How can a small protein grip a site that offers both the exposed edge of a beta strand, which calls for hydrogen bonds, and nonpolar patches, which call for close packing? This is the problem posed by the target, a bacterial rhodanese-related sulfurtransferase.

Target sequence: MRALDRLQKWYADQCDGDWEHSFGIRIDTLDNPGWTVSVDLIDTVLQDKPYAPIRRGDSETDAQWLYCKVDSGRFEAAGGVACLPDMLEQFLCWAGY

Starting minibinder: LELRPGSRFSVRLYLDENGEVYFAVAVFTPRPDGTEEETVYGLNAVEWDEAFERLAAALAAAQ

This is the structural model for those sequences.
Amino acid sequence: MRALDRLQKWYADQCDGDWEHSFGIRIDTLDNPGWTVSVDLIDTVLQDKPYAPIRRGDSETDAQWLYCKVDSGRFEAAGGVACLPDMLEQFLCWAGY
Amino acid sequence: LELRPGSRFSVRLYLDENGEVYFAVAVFTPRPDGTEEETVYGLNAVEWDEAFERLAAALAAAQ
């Protein structure tokens, strides 16, 4: 199953008529260039699940750099232009999807 | 989906009434006068997959 299909399933599973009005998934662009991904974890089963931060490459020198962490009730990732599928994969594997 | 160099993107996931997820892709394109033009596209997962390479290329060209 593709990462995108799994992300859609996770998001739909969190939508109970209440959660999605305050929380969600956001993907934005970076100027260096690249992407960020933010996934809200508050009131999900992942809220207290530990995550080991991941860092690969150097954002100044590598086209395929990646950084993922969980902080303040959010999964946050940043990475190079081609790394968005990998960023989603990191979240989904951790989430068990 | 029309993309120019210098565009930036903001994407959010939403659930429609049938339980299907779609991608709201906001494309912000600079104008010569310094303002930005905003155009929003609603894409399903297949449409997002097809568009991703174009979005990535446009983002890379904005450096």

The binder's first strand pairs with the target's backbone at Ile25, Ile27 and Thr29. Its second strand lies against the target helix bearing Leu4, Gln8 and Tyr11, and its own helix covers target Trp35, Val81 and Leu84. All structures and outcomes here are computed, and only experiments could confirm them. Each candidate is compared with the parent, the best design so far, and all mutations are in the binder.

## Candidate 1: positions 14 and 60

Strand residue Tyr14 only grazes target Tyr11, and helix residue Ala60 hardly reaches target Val81. What comes of changing tyrosine 14 to glutamate and alanine 60 to leucine?

The pair is expected to help, and this candidate becomes the parent. Leu60 rests against Val81, while Glu14 stays marginal. Binder Leu15 and Val21 also gain contact with target Tyr11 and Ala12, respectively. Better nonpolar coverage is a plausible reason, though neither mutation can be credited alone.

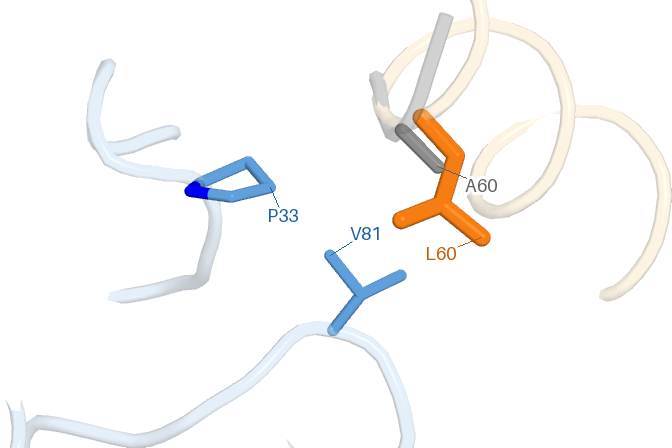
Alanine 60 to leucine, with the old side chain in gray, the new one in orange, and target Pro33 and Val81 in blue. These views use one predicted model apiece and draw its polar contacts as dashes; some don't hold up in repeat predictions, and the text doesn't count them.

## Candidate 2: positions 9 and 14

Phe9, in the first strand, packs against target Thr29 and shares backbone hydrogen bonds with it, while Glu14 skims target Tyr11. How does the design fare with phenylalanine 9 to asparagine and glutamate 14 to tyrosine?

It ranks far lower, and no reliable bound arrangement emerges. Losing the ring at position 9 may loosen the strand, but this pair cannot separate the two effects.

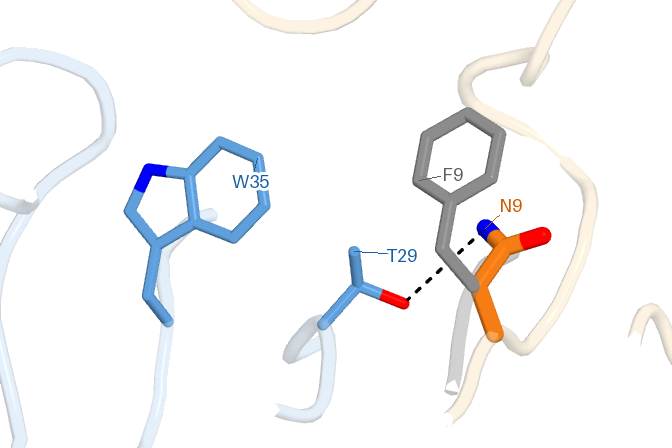
Phenylalanine 9 to asparagine, beside target Thr29 and Trp35.

## Candidate 3: position 3

Leu3 sits in a loop and makes no lasting contact with the target. Does changing leucine 3 to alanine matter?

It does: the candidate outperforms the parent in silico and replaces it. Ala3 also stays clear of the target, although binder Ala45 now meets target Leu4. The contacts offer no direct explanation.

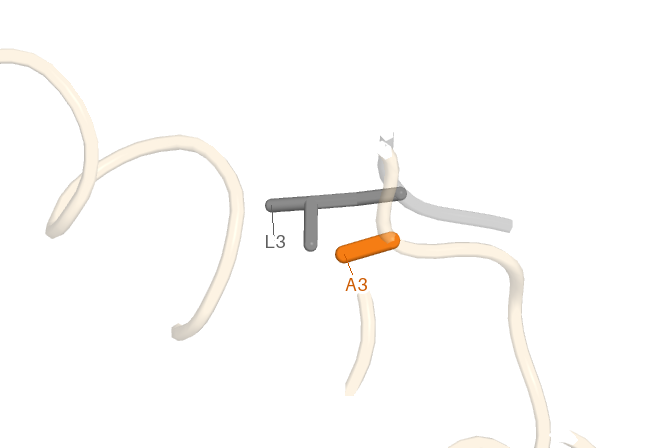
Leucine 3 to alanine, with no target residue near enough to show.

## Candidate 4: position 60

Near the end of the binder's helix, Leu60 leans on target Val81. What is the effect of leucine 60 to glycine?

The modelled interaction gets weaker, so leucine stays. Gly60 merely brushes target Pro33 and Val81, and binder Ala45 leaves target Leu4, though binder Leu59 picks up target Pro33 and Gly34. Glycine probably costs both packing and helix stability.

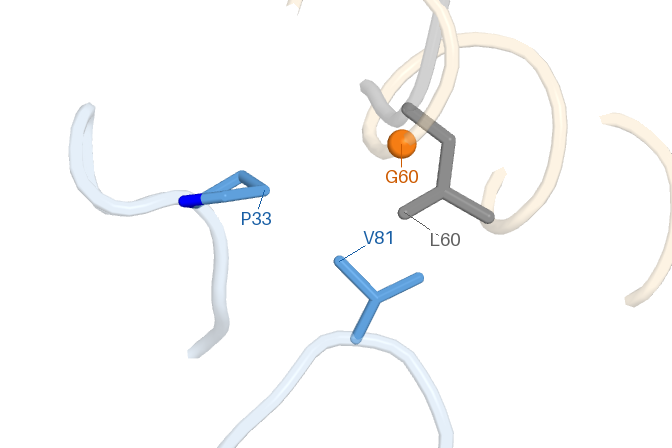
Leucine 60 to glycine, near target Pro33 and Val81.

## Candidate 5: positions 21 and 45

Val21, in the second strand, contacts target Gln8, Tyr11 and Ala12, with a backbone hydrogen bond to Gln8. Helix residue Ala45 touches target Leu4. What follows from valine 21 to isoleucine with alanine 45 to glutamate?

The calculation strongly disfavors the pair. Ile21 keeps the packing but loses the hydrogen bond, and binder Leu15 reaches target Glu20. Glu45 still touches Leu4 and forms a salt bridge with target Arg2, yet lies near the negative charge of target Asp5. That repulsion or the lost bond may outweigh the bridge.

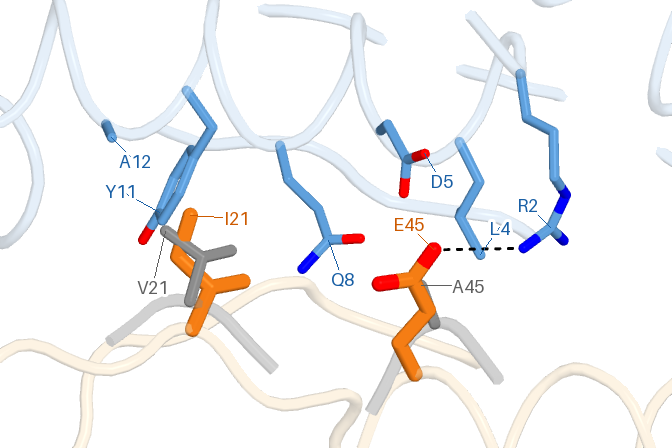
Valine 21 to isoleucine and alanine 45 to glutamate, with target Arg2, Leu4, Asp5, Gln8, Tyr11 and Ala12.

## Candidate 6: position 9

In this parent, the Phe9 ring lies against target Thr29 and Trp35. What does phenylalanine 9 to asparagine do by itself?

It is expected to hurt badly. Asn9 preserves the backbone hydrogen bonds to Thr29, but the ring's packing disappears, as does the contact of binder Ala45 with target Leu4. Strand pairing evidently needs side-chain support here.

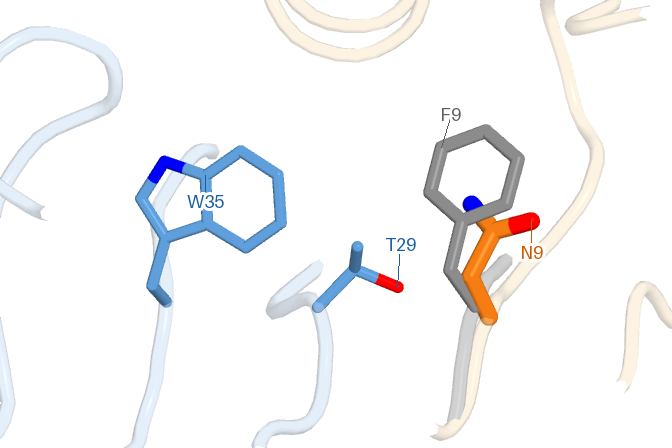
Phenylalanine 9 to asparagine, facing target Thr29 and Trp35.

## Candidate 7: position 9

The parent still has Phe9 over target Thr29 and Trp35. How about phenylalanine 9 to aspartate?

This candidate ranks far below the parent and cannot be placed on the target with confidence. A likely reason is that a short, charged side chain gives up the ring's packing and is costly to withdraw from water.

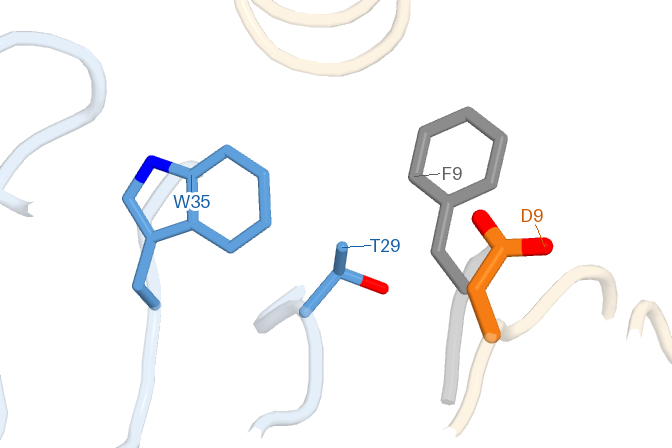
Phenylalanine 9 to aspartate, next to target Thr29 and Trp35.

## Candidate 8: positions 60 and 63

Leu60 covers target Val81, while the terminal Gln63 touches target Pro33 and hydrogen-bonds to the backbone of target Asp31. Where do leucine 60 to methionine and glutamine 63 to methionine leave the design?

It underperforms in silico and is set aside. The methionines maintain contact with Val81 and Pro33, but the bond to Asp31 is gone. That loss, or methionine's greater flexibility than leucine, could be responsible.

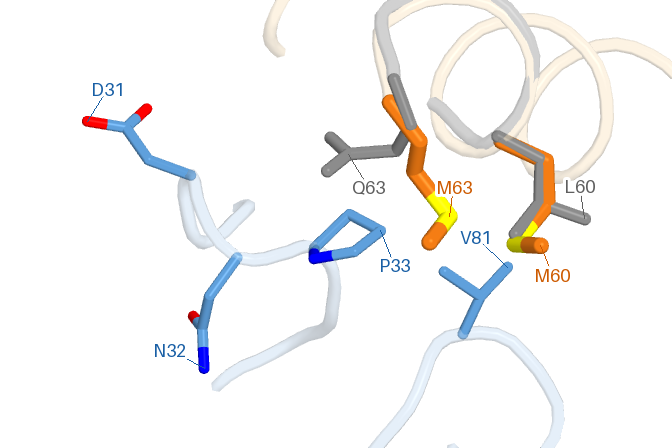
Leucine 60 to methionine and glutamine 63 to methionine, with target Asp31, Asn32, Pro33 and Val81.

## Candidate 9: position 48

Trp48, in the binder's helix, presses on target Leu4. What happens with tryptophan 48 to phenylalanine?

The modelled interaction gets stronger, and the mutation is carried forward. Phe48 still meets Leu4. Binder Asp49 trades its salt bridge with target Arg2 for packing against target Met1 and a hydrogen bond to that residue's backbone. Binder Leu15 gains target Glu20, while binder Ala45 loses Leu4. The smaller ring may let the helix settle better against the target's N-terminus.

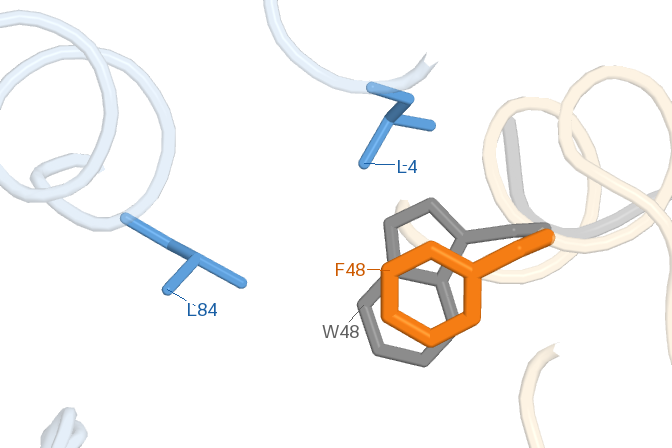
Tryptophan 48 to phenylalanine, near target Leu4 and Leu84.

## Candidate 10: positions 21 and 52

Val21 sits against target Gln8, Tyr11 and Ala12, and helix residue Phe52 nestles among target Met1, Trp35, Leu84 and Pro85. How do valine 21 to tryptophan and phenylalanine 52 to tryptophan compare with the parent?

Together they are disfavored by the calculation. Trp21 keeps its neighbors but drops the backbone hydrogen bond to Gln8, and Trp52 loses Trp35. Other contacts shift in both directions, suggesting that one or both larger rings disturb the fit.

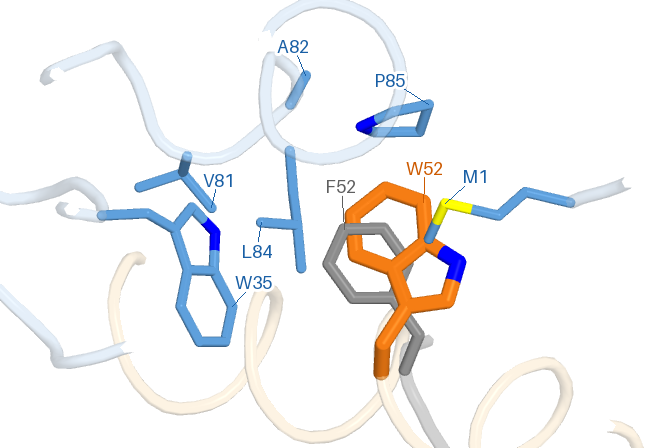
Phenylalanine 52 to tryptophan, among target Met1, Trp35, Leu84 and Pro85.

## Candidate 11: position 24

Ala24, in the second strand, has no persistent partner on the target. Does alanine 24 to arginine shift the ranking?

It hardly moves, and the parent is retained. Arg24 finds no regular partner either, which probably explains why the added charge matters so little.

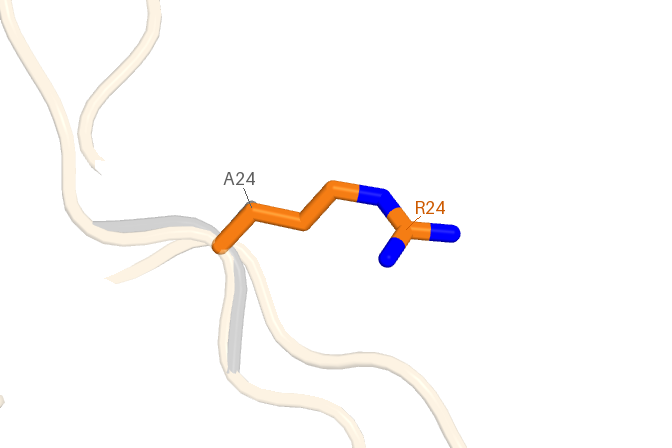
Alanine 24 to arginine, with no target residue close enough to appear.

## Candidate 12: position 10

From the first strand, Ser10 hydrogen-bonds to target Asp28. What does serine 10 to histidine bring?

The modelled interaction is about as strong as before, so serine remains. His10 also bonds to Asp28, and it packs against both that residue and target Arg26. Extra contact need not mean a predicted gain.

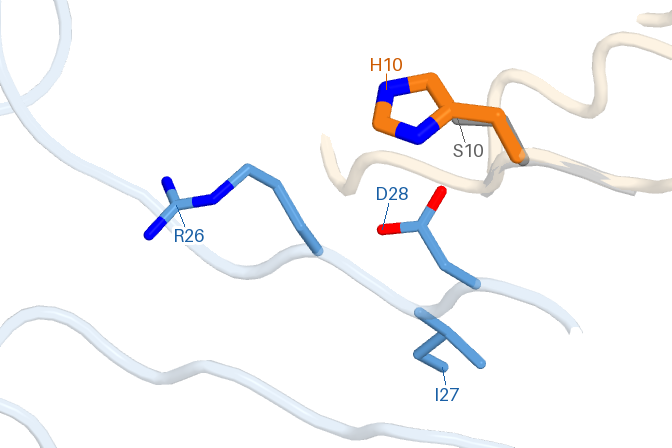
Serine 10 to histidine, across from target Arg26, Ile27 and Asp28.

## Candidate 13: positions 11 and 49

Val11 pairs with the backbone of target Ile27 and packs against it, while Asp49 bonds to target Met1 and touches target Leu4. What results from valine 11 to lysine plus aspartate 49 to serine?

The candidate underperforms severely in silico, with no dependable model of the complex. Lysine may be forcing a charge into nonpolar surroundings, though removing Asp49 could also contribute.

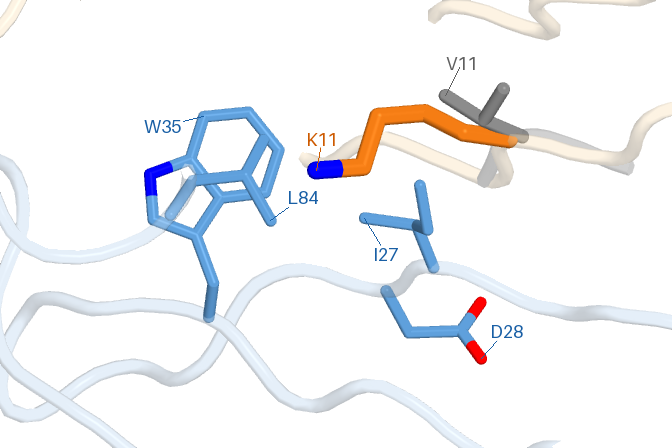
Valine 11 to lysine, overlaid on the parent's pose, with target Ile27, Asp28, Trp35 and Leu84.

## Candidate 14: positions 11 and 15

Val11 lies on target Ile27, and farther along the strand Leu15 contacts target Tyr11, Cys15 and Glu20. What about valine 11 to isoleucine with leucine 15 to tyrosine?

The calculation shows no real preference, and neither is kept. Ile11 reproduces valine's contacts, while Tyr15 retains only Cys15. Both seem tolerated, unless opposing effects cancel.

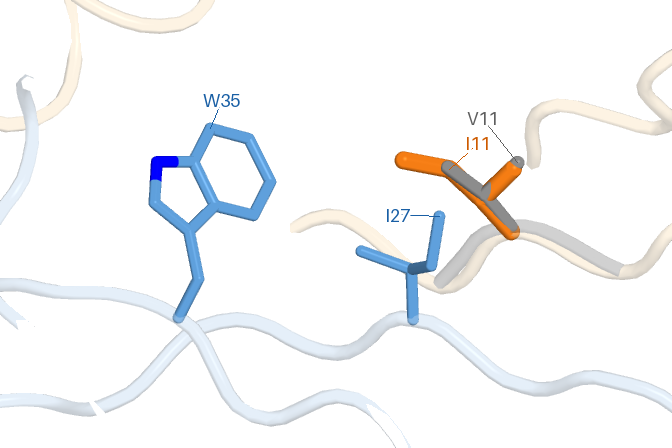
Valine 11 to isoleucine, beside target Ile27 and Trp35.

## Candidate 15: positions 9 and 11

Phe9 and Val11 share a face of the strand, touching target Thr29 and Ile27, respectively. How does the design respond to phenylalanine 9 to serine and valine 11 to tryptophan?

Its modelled interaction becomes much weaker. Backbone pairing survives, Trp11 additionally reaches target Trp35 and Leu84, and binder Ser10 bonds to target Arg26. However, Ser9 no longer packs against Thr29, and the binder's helix loses some packing at target Met1 and Leu4. The result fits the other replacements of Phe9, although tryptophan's bulk may share the blame.

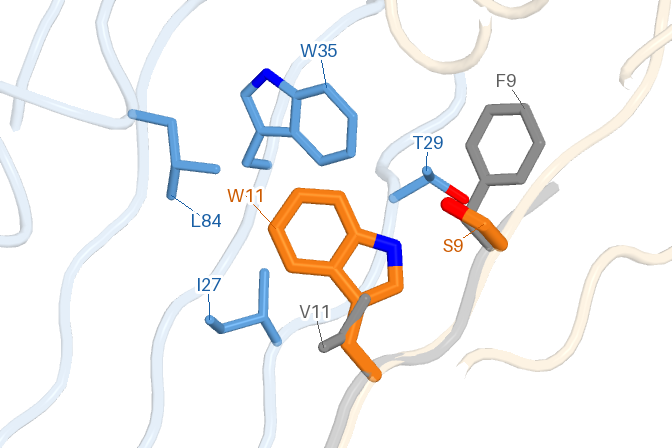
Phenylalanine 9 to serine and valine 11 to tryptophan, with target Ile27, Thr29, Trp35 and Leu84.

## Candidate 16: positions 39 and 56

Thr39, in the third strand, lacks a consistent target contact, and helix residue Ala56 just skims target Val81. Do threonine 39 to valine and alanine 56 to lysine make a difference?

The candidate ranks roughly level with the parent, which stays. Val39 remains outside the interface, while Lys56 lies against Val81, perhaps using its hydrocarbon stem and leaving its charge in water.

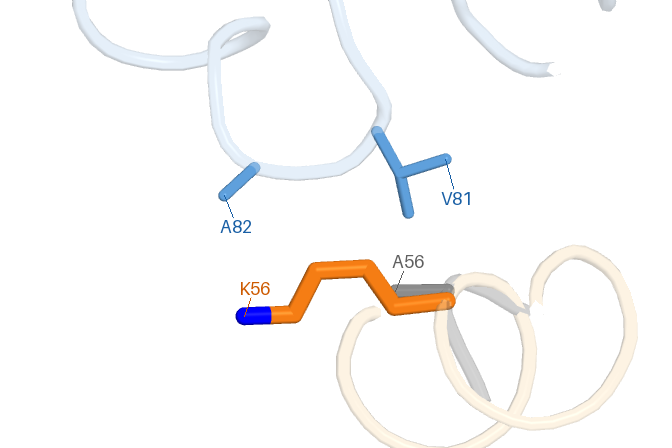
Alanine 56 to lysine, near target Val81 and Ala82.

## Candidate 17: position 12

Arg12, in the first strand, rests alongside target Arg26, another positively charged residue. What does arginine 12 to glutamine change?

It is expected neither to help nor to hurt, and is not adopted. Gln12 keeps the contact with Arg26, so the neighboring charges presumably cost the parent little.

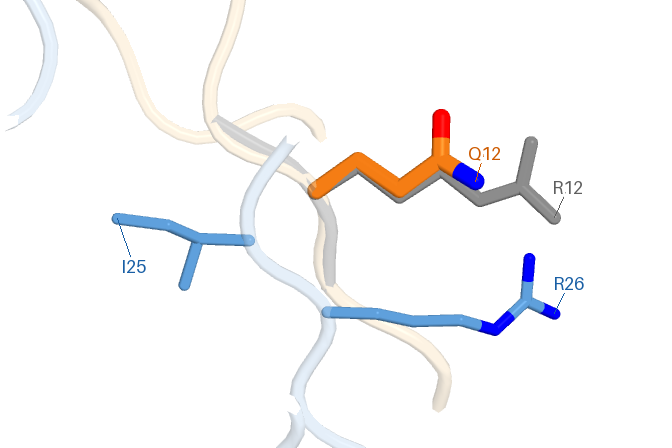
Arginine 12 to glutamine, opposite target Ile25 and Arg26.

## Candidate 18: position 60

Leu60 still packs against target Val81. How does leucine 60 to valine fare?

The two perform about equally in silico, and leucine stays. Val60 also reaches Val81. Set beside the glycine result, this suggests that a moderate nonpolar side chain is enough here.

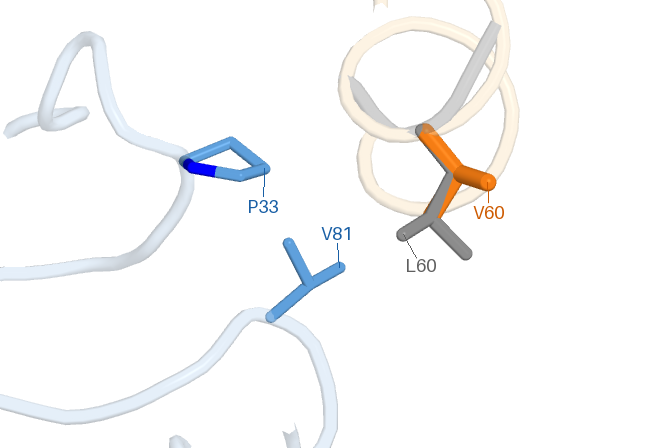
Leucine 60 to valine, next to target Pro33 and Val81.

## What the target asks of a binder

The best design overall is candidate 9, which ranks far above the start and has a confidently predicted interface. It carries leucine 3 to alanine, tyrosine 14 to glutamate, tryptophan 48 to phenylalanine and alanine 60 to leucine.

Its sequence: LEARPGSRFSVRLELDENGEVYFAVAVFTPRPDGTEEETVYGLNAVEFDEAFERLAAALLAAQ

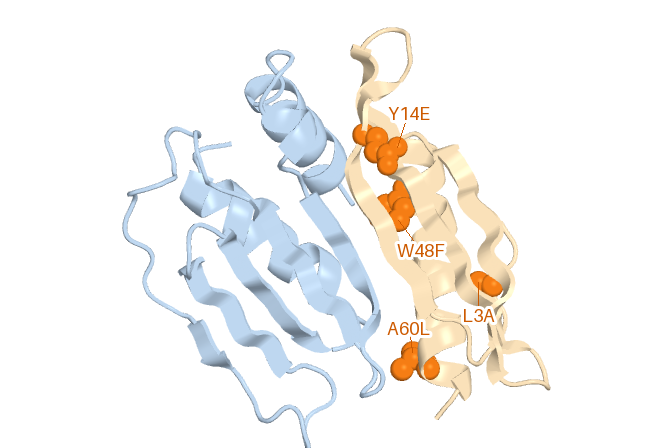
The whole final complex, with the target in pale blue, the binder in pale orange, and side chains that differ from the start as orange spheres.

The predictions favor a binder strand that pairs with target Thr29, Ile27 and Ile25 and covers them with nonpolar side chains: phenylalanine at 9, valine or probably isoleucine at 11, and leucine at 13, a position not varied here. The intervening positions 10 and 12 accept other polar residues. Binder Leu15, Val21 and Phe23 extend the packing along the target's first helix and nearby residues.

On the binder's helix, the calculation prefers phenylalanine to tryptophan at 48, against target Leu4, and favors leucine or valine at 60, against target Val81. Binder Phe52, Leu55 and Leu59 cover target Trp35, while binder Asp49 bonds to target Met1.

The clearest things to avoid are a small polar or charged residue at 9 and glycine at 60. Lysine or tryptophan at 11, larger residues at 21, glutamate at 45, serine at 49, tryptophan at 52 and methionines at 60 and 63 also deserve caution, although each is disfavored only as part of a pair.